The target is phosphoribosylanthranilate isomerase from Cytophagia.

Target sequence: MPIVLEEIMMLKTRVKVSAIDNLSDARYCAGMGVDWLGFALHNMPLDKYKEIRNWLSGVEVVAELSGVSADQMKEIVQNYAPDWIEVDSRAQLPRLLELDIPKMMRVNIDTDNLPALFATAAPYVNYFLLVADSPDSLLGMEAQIETWAAQYPVILGLELPEEDLEEWVEQSSIQGIGLTAGQEDRPGFRDFTDLMSILEKLETE

Starting nanobody, numbered sequentially along the chain: QLQLVESGGGLVQAGGSMRLSCAASRNAKILMMGWHRQAPGKQRELVAKIFRGNGAYADSVKGRFTISRDNTKNTVYLQMNSLKVEDTAVYYCAAELRRSRGYYWGQGTQVTVSS

Backbone model:
Amino acid sequence: MPIVLEEIMMLKTRVKVSAIDNLSDARYCAGMGVDWLGFALHNMPLDKYKEIRNWLSGVEVVAELSGVSADQMKEIVQNYAPDWIEVDSRAQLPRLLELDIPKMMRVNIDTDNLPALFATAAPYVNYFLLVADSPDSLLGMEAQIETWAAQYPVILGLELPEEDLEEWVEQSSIQGIGLTAGQEDRPGFRDFTDLMSILEKLETE
Amino acid sequence: QLQLVESGGGLVQAGGSMRLSCAASRNAKILMMGWHRQAPGKQRELVAKIFRGNGAYADSVKGRFTISRDNTKNTVYLQMNSLKVEDTAVYYCAAELRRSRGYYWGQGTQVTVSS
Repeated sequence: MPIVLEEIMMLKTRVKVSAIDNLSDARYCAGMGVDWLGFALHNMPLDKYKEIRNWLSGVEVVAELSGVSADQMKEIVQNYAPDWIEVDSRAQLPRLLELDIPKMMRVNIDTDNLPALFATAAPYVNYFLLVADSPDSLLGMEAQIETWAAQYPVILGLELPEEDLEEWVEQSSIQGIGLTAGQEDRPGFRDFTDLMSILEKLETE
Repeated sequence: QLQLVESGGGLVQAGGSMRLSCAASRNAKILMMGWHRQAPGKQRELVAKIFRGNGAYADSVKGRFTISRDNTKNTVYLQMNSLKVEDTAVYYCAAELRRSRGYYWGQGTQVTVSS
């Protein structure tokens, strides 16, 4: 039987989807052309992860290791073999140099002296994932975000109104957007249905 | 396909200077360019990278090395001053493309710093 080739789905920008915890969500995102899938691997049994990983192609896995010690991060990388790690502590970065693995740094937009954080962390990481605790943190920050994205490789993980999404993707210096697959029990985060709507809006055509 | 052509490298005395160059065959899709190095028995490590004119440096080379990019020639440079024996390594040019995964690498050039 000949192999039927699927059309490759392309998105208008690169997309990282955080908090993946099941095969169905992972496969949906991979099929839509998402670039990075984030897993809290310190909270996921290895056998479950291996089962999910075996069904994925064309996407890179990010170990989301917020709040994880450097020693535990090294164990996760060794045992789970992710493609990337995502960290949230500038202080841990020098201890992670011995891990020859690409890194994202999760950075809250409200961090004091954020320009210094970008400048001092930049040698250690490939991307900054810019996030916020509240949707209100975006108000009035558009020009500042563009200033940062013009100088550093920024993935914008802030909630954007859907009507503004294409403008950010087409007219800003950001290197991608971050979305979450997580449950809607966290303020300012969308549920998976909203994520599907955003991905459909980002499809090229 | 993107090709990276390195030049420079060789033997230099400690305290001396050397300039590495890396020309890219195309510029239109390059997100970042940089230099990595691998000393004998060690893992490959970042030396410097440049994003839109903004250079970032490993702590071990800050103040001694300068990365720059000439977009008109699609070329990145690494100026290495005040060289130390510890800088001895194979230096690799690297480029990350906007839509690709991973890095494109040059063949590497040996830099040897003698005392």

Every structure and binding outcome here comes from computation, not experiment.

What happens when the binder's CDR3 takes two substitutions, R98W and R99S?

Result: The predicted effect is negative, so the starting design remains the template, the best design so far. Binder Arg98 hydrogen-bonds through its backbone to target Arg14, while binder Arg99 only grazes target Leu11, Thr13 and Arg14. The candidate cannot be placed reliably on the target, and neither substitution can be blamed alone.

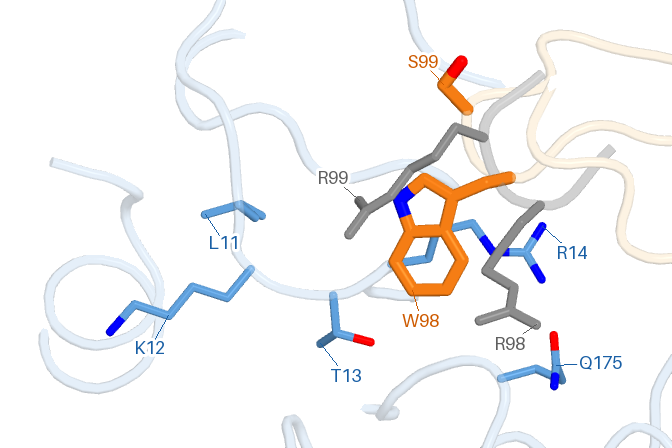
R98W and R99S near target Leu11, Thr13 and Arg14, with old side chains gray, new ones orange and target residues blue. Each close-up shows one of several predicted models, with close polar atoms joined by dashes; only those that persist from model to model count as bonds in the text.

How does the binder fare with M32F in CDR1 and N54M in CDR2?

Result: This pair has a strongly negative predicted effect. In the template, binder Met32 lightly touches target Asn126 and Pro153, and binder Asn54 hydrogen-bonds to the backbone of target Gln151. No dependable complex emerges for the candidate. The rigid ring at 32, the longer nonpolar chain at 54, or both could be responsible.

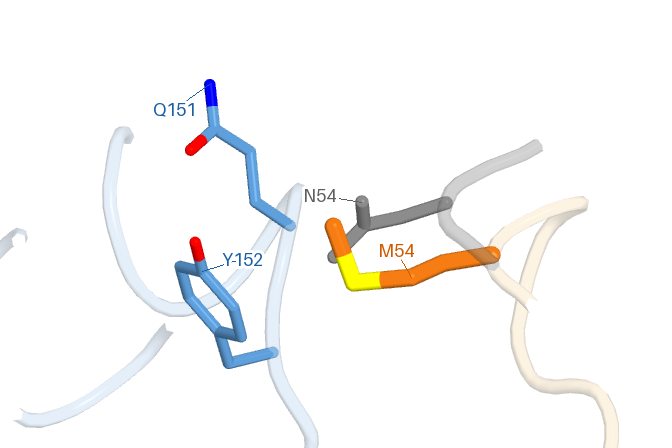
N54M beside target Gln151 and Tyr152.

What does combining R52F and A56L in CDR2 do?

Result: The predicted effect is negative, by a wide margin. Binder Arg52 lies against target Ala150 and Ser173 and hydrogen-bonds to the serine, while binder Ala56 rests on target Ala122 and Pro123. The substitutions remove a polar group at one site and add bulk at the other, and the candidate's position becomes uncertain.

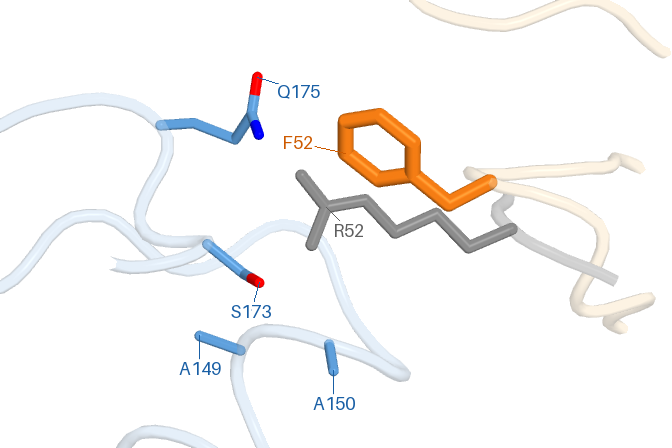
R52F with target Ala149, Ala150, Ser173 and Gln175.

And R52Y on its own?

Result: Its predicted effect is strongly negative. With no reliable placement, nothing can be seen to replace the arginine's contacts with target Ala150 and Ser173. Tyrosine can also donate a hydrogen bond, so arginine's reach, flexibility or charge may matter more than that ability alone.

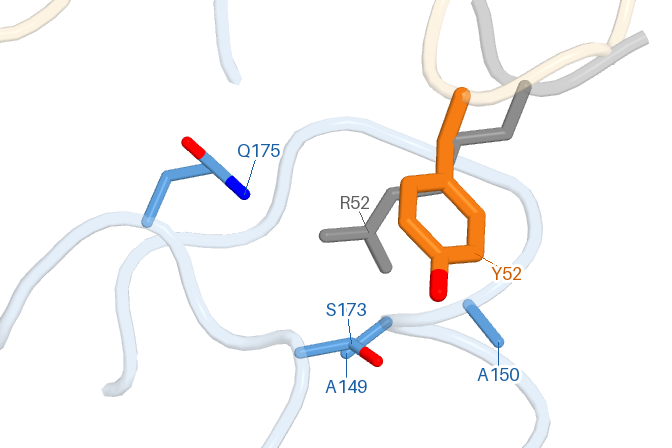
R52Y near target Ala150 and Ser173.

What follows from L31T and M32L in CDR1?

Result: The predicted effect is neutral, and the template stays. Binder Leu31 sits against target Tyr127 and Gln175, whereas the smaller threonine only brushes them and target Arg14. Meanwhile, binder Leu32 trades methionine's faint contacts for packing against target Tyr127, which binder Glu96 now also leans on. The gains may offset the loss.

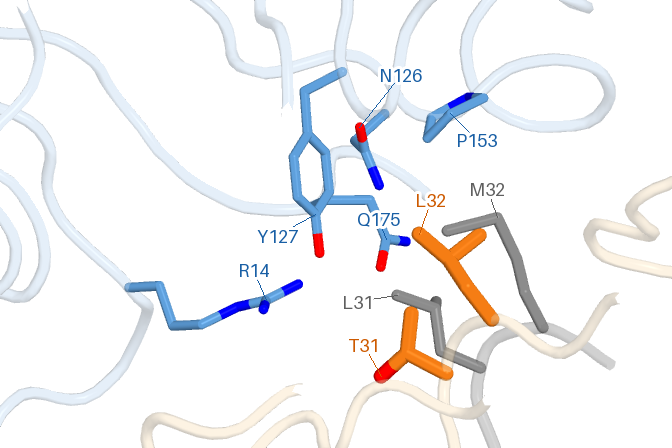
L31T and M32L among target Arg14, Asn126, Tyr127, Pro153 and Gln175.

How does Y103F in CDR3 compare with the template?

Result: The prediction is essentially unchanged, and the substitution is not kept. Removing the hydroxyl from binder Tyr103 costs a hydrogen bond to target Asn126, but the phenylalanine ring settles against target Pro102. A nonpolar contact apparently stands in for a polar one.

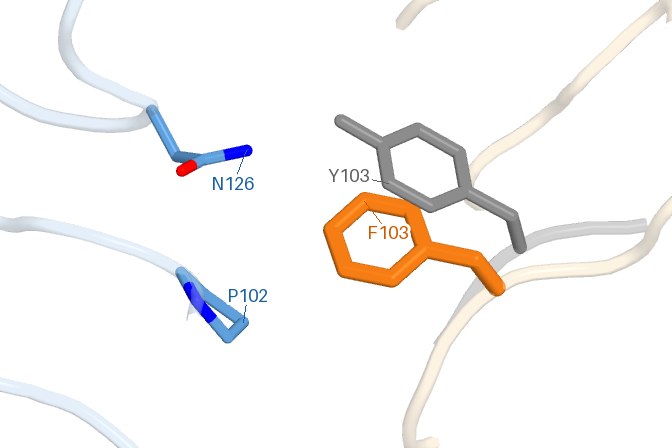
Y103F with target Pro102 and Asn126.

What is the effect of F51A in CDR2?

Result: A large negative effect is predicted. Binder Phe51 nestles among target Gln151, Tyr152, Pro153 and Gln175. Alanine's methyl group probably leaves much of that surface uncovered, and the candidate has no well-defined position on the target.

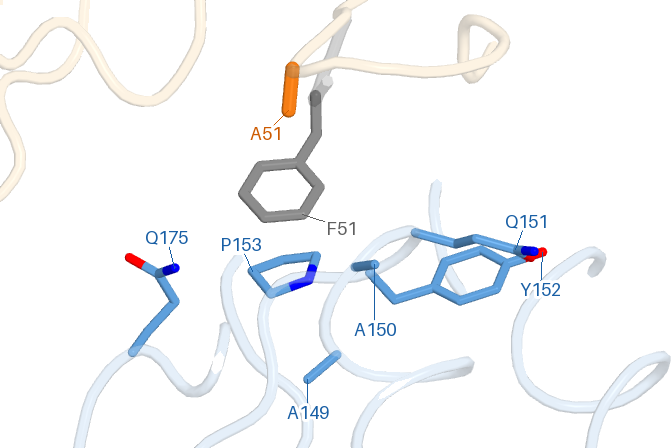
F51A, laid onto the earlier design's pose, near target Gln151, Tyr152, Pro153 and Gln175.

What happens with R101S in CDR3?

Result: The predicted effect is positive, and this candidate becomes the template. Binder Arg101 hydrogen-bonds to the backbone of target Gly58 and lies along target Glu60. Serine instead hydrogen-bonds directly to that glutamate and contacts target Trp84. A short polar side chain seems to fit better here, even though arginine's charge would appear to complement the acid.

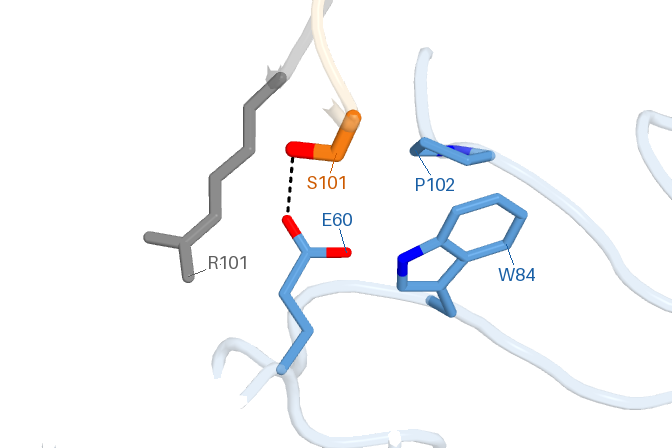
R101S with target Glu60, Trp84 and Pro102, the old binder laid onto the new pose.

How does this template respond to R52L in CDR2?

Result: The substitution has a strongly negative predicted effect. Here binder Arg52 simply rests against target Ala150, a contact that leucine might seem able to supply. Yet the candidate cannot be positioned with confidence, suggesting that nonpolar packing is only part of arginine's role.

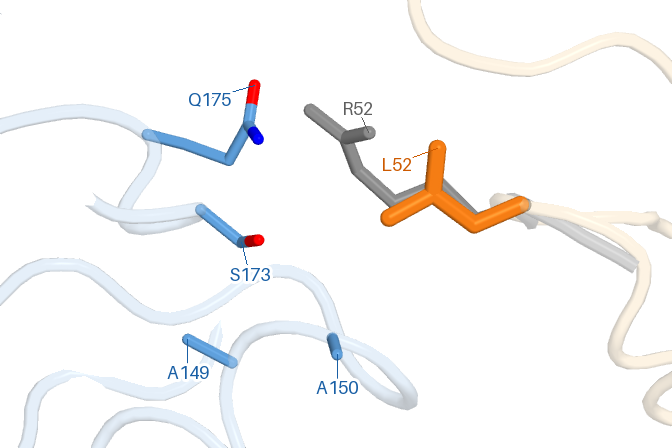
R52L beside target Ala149, Ala150 and Ser173.

What does N54T do in the same loop?

Result: The predicted effect is strongly positive, and N54T joins R101S in the template. Binder Asn54 both touches target Gln151 and hydrogen-bonds to its backbone, while threonine keeps only the packing in this model. The contacts do not explain the gain, though a compact, branched side chain might help shape the loop.

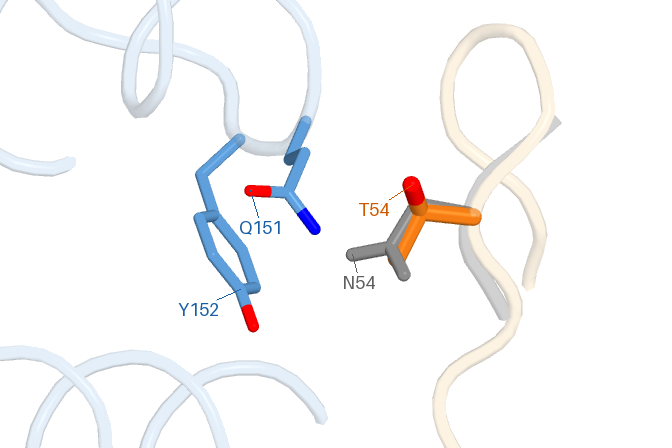
N54T next to target Gln151 and Tyr152.

How does F51L in CDR2 fare?

Result: Its predicted effect is negative, and large. The ring's contacts with target Gln151, Tyr152, Pro153 and Gln175 give way to an uncertain placement. Since both leucine and alanine fall short, the site probably favors a broad, flat aromatic surface over hydrophobicity alone.

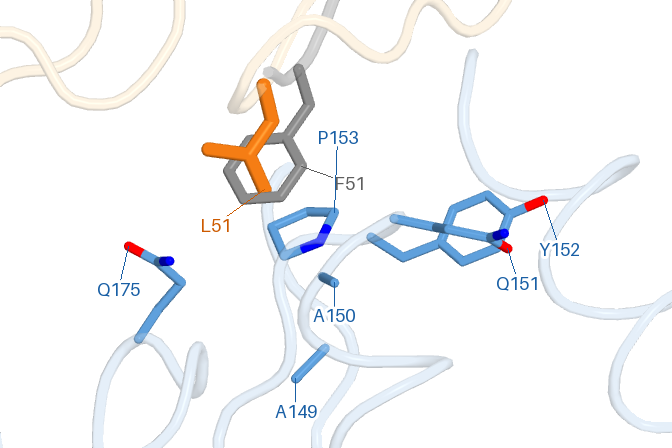
F51L among target Gln151, Tyr152, Pro153 and Gln175.

What comes of A56Y in CDR2?

Result: A strongly negative effect is predicted. The methyl group of binder Ala56 fits against the target's helical Ala122 and Pro123, and the tyrosine candidate yields no trustworthy complex. Limited room is a plausible reason. The earlier A56L candidate is consistent with this, although it also carries R52F.

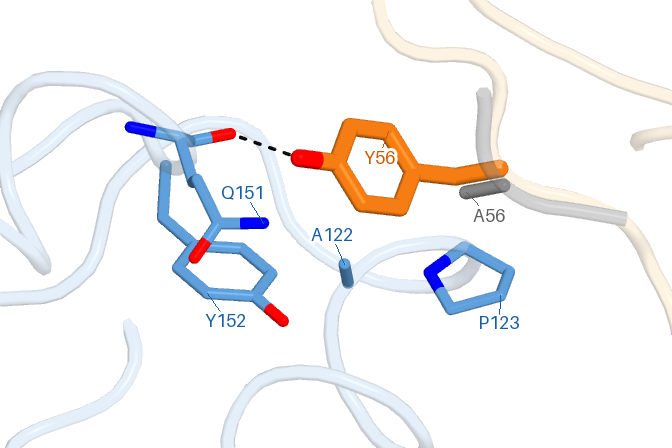
A56Y with target Ala122, Pro123, Gln151 and Tyr152.

What changes with R99G in CDR3?

Result: The predicted effect is positive, so the template takes on R99G. Binder Arg99 gives up its packing against target Glu7 and Met9, along with a salt bridge to that glutamate. In exchange, the glycine backbone hydrogen-bonds to target Tyr127, and binder Ser101 gains contact with target Asp83. Glycine's small size and backbone freedom may let the loop sit more favorably.

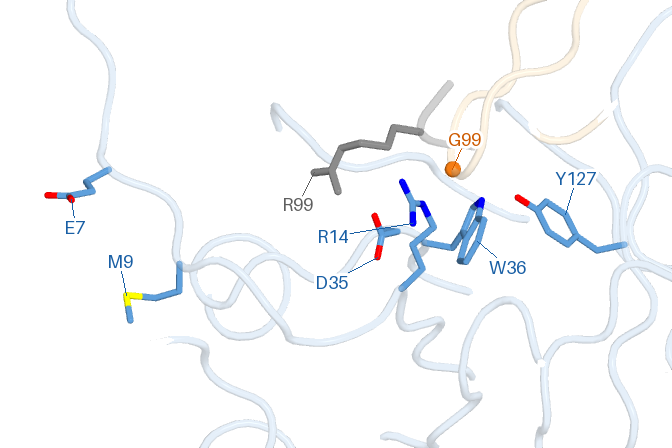
R99G near target Glu7, Met9, Arg14 and Tyr127.

What does R52F in CDR2 do as a single substitution?

Result: The effect is predicted to be strongly negative. In this template, binder Arg52 touches target Ala150 and hydrogen-bonds to target Ser173. Phenylalanine, like tyrosine and leucine, leaves the binder without a reliable placement. Together, these candidates suggest a preference for a long, flexible, positively charged side chain.

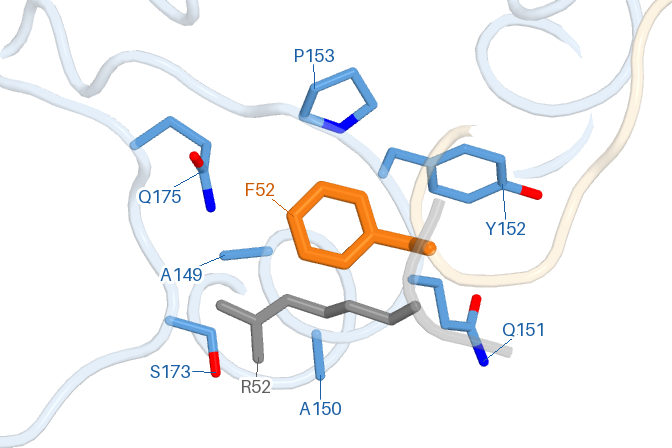
R52F with target Ala150, Gln151, Ser173 and Gln175.

How does the binder respond to L97F in CDR3?

Result: The predicted effect is neutral, and the template keeps Leu97. Either side chain only skims target Tyr127, so this position seems to contribute little directly. New contacts appear elsewhere, between binder Lys29 and target Glu7 and between binder Ser101 and target Pro102, but bring no clear benefit.

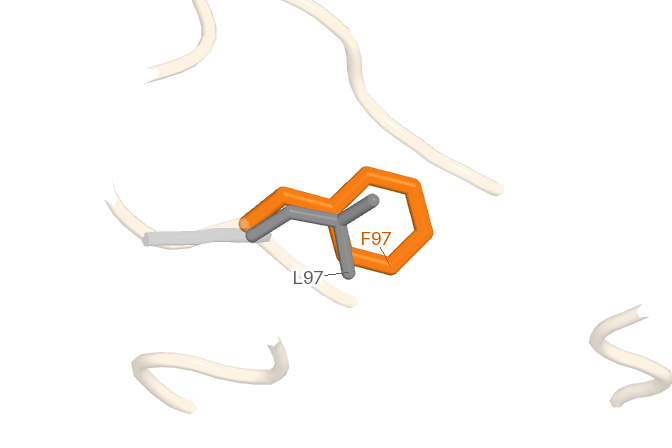
L97F, with no target residue close enough to be drawn.

What happens when K29D in CDR1 is paired with E96S in CDR3?

Result: Together they have a positive predicted effect, and both enter the template. Binder Lys29 has no lasting contact with the target, whereas aspartate forms a salt bridge with target Arg14. Binder Glu96 hydrogen-bonds to target Asn126, which the shorter serine hardly reaches, and binder Leu31 loses its packing against target Pro153. The new charge pair may outweigh these losses, but neither substitution is tested alone.

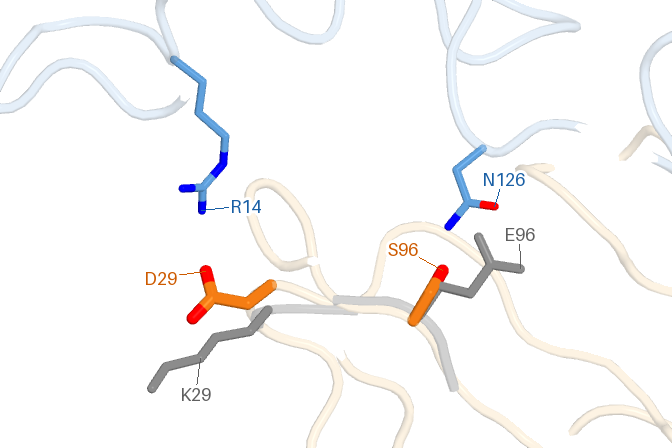
K29D and E96S with target Arg14 and Asn126.

What is the effect of G99Q in CDR3?

Result: The predicted effect is negative, and the template stands. The backbone hydrogen bond from binder Gly99 to target Tyr127 is lost, and glutamine lies against target Asp35. Binder Arg98 now makes a backbone hydrogen bond to that tyrosine, but also comes close to the positive charge of target Arg14. A side chain at 99 may rearrange the loop, here at the cost of charge repulsion.

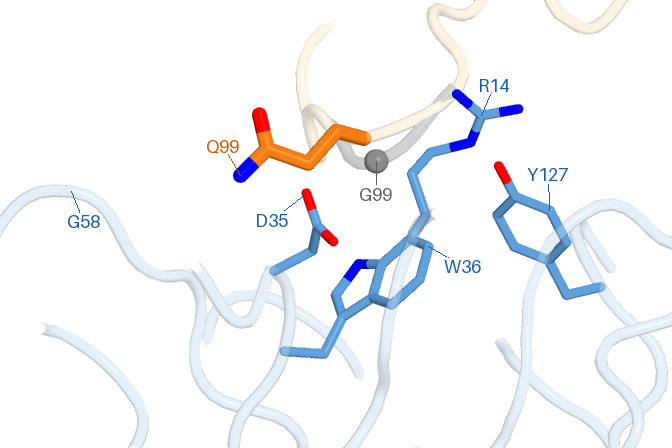
G99Q near target Arg14, Asp35 and Tyr127.

The highest-ranked design carries K29D, N54T, E96S, R99G and R101S. Their combined predicted effect relative to the start is strongly positive, and the interface is modelled with confidence.

Final sequence: QLQLVESGGGLVQAGGSMRLSCAASRNADILMMGWHRQAPGKQRELVAKIFRGTGAYADSVKGRFTISRDNTKNTVYLQMNSLKVEDTAVYYCAASLRGSSGYYWGQGTQVTVSS

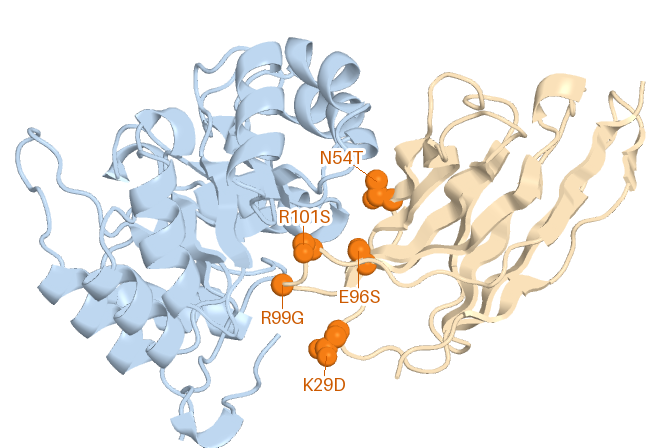
The whole final complex, with the target pale blue, the binder pale orange and side chains that differ from the start as orange spheres.

Against this target, the predictions favor a closely fitted CDR2. That means aromatic Phe51 against target Gln151, Tyr152, Pro153 and Gln175, long, charged Arg52 beside target Ala150, and small Ala56 against target Ala122 and Pro123. Compact, polar Thr54 is preferred too, and in the final model it touches target Gln151 and Tyr152 and hydrogen-bonds to the glutamine's backbone. Binder Leu46 and Lys49, neither of them varied, rest on target Pro123, with the lysine also hydrogen-bonding to the backbone of target Ala122 and Val125.

In CDR3, the predictions favor small residues at 99 and 101: glycine, whose backbone reaches target Tyr127, and serine, which hydrogen-bonds to target Glu60 amid target Asp83, Trp84 and Pro102. An acidic binder residue at 29, facing target Arg14, is favored in combination with binder Ser96. Binder positions 97 and 103 tolerate phenylalanine, and L31T with M32L makes little difference.

The changes to avoid, by these predictions, are removing the binder's ring at 51, replacing its Arg52 with an aromatic or nonpolar residue, adding bulk at 56, and putting a long side chain at 99.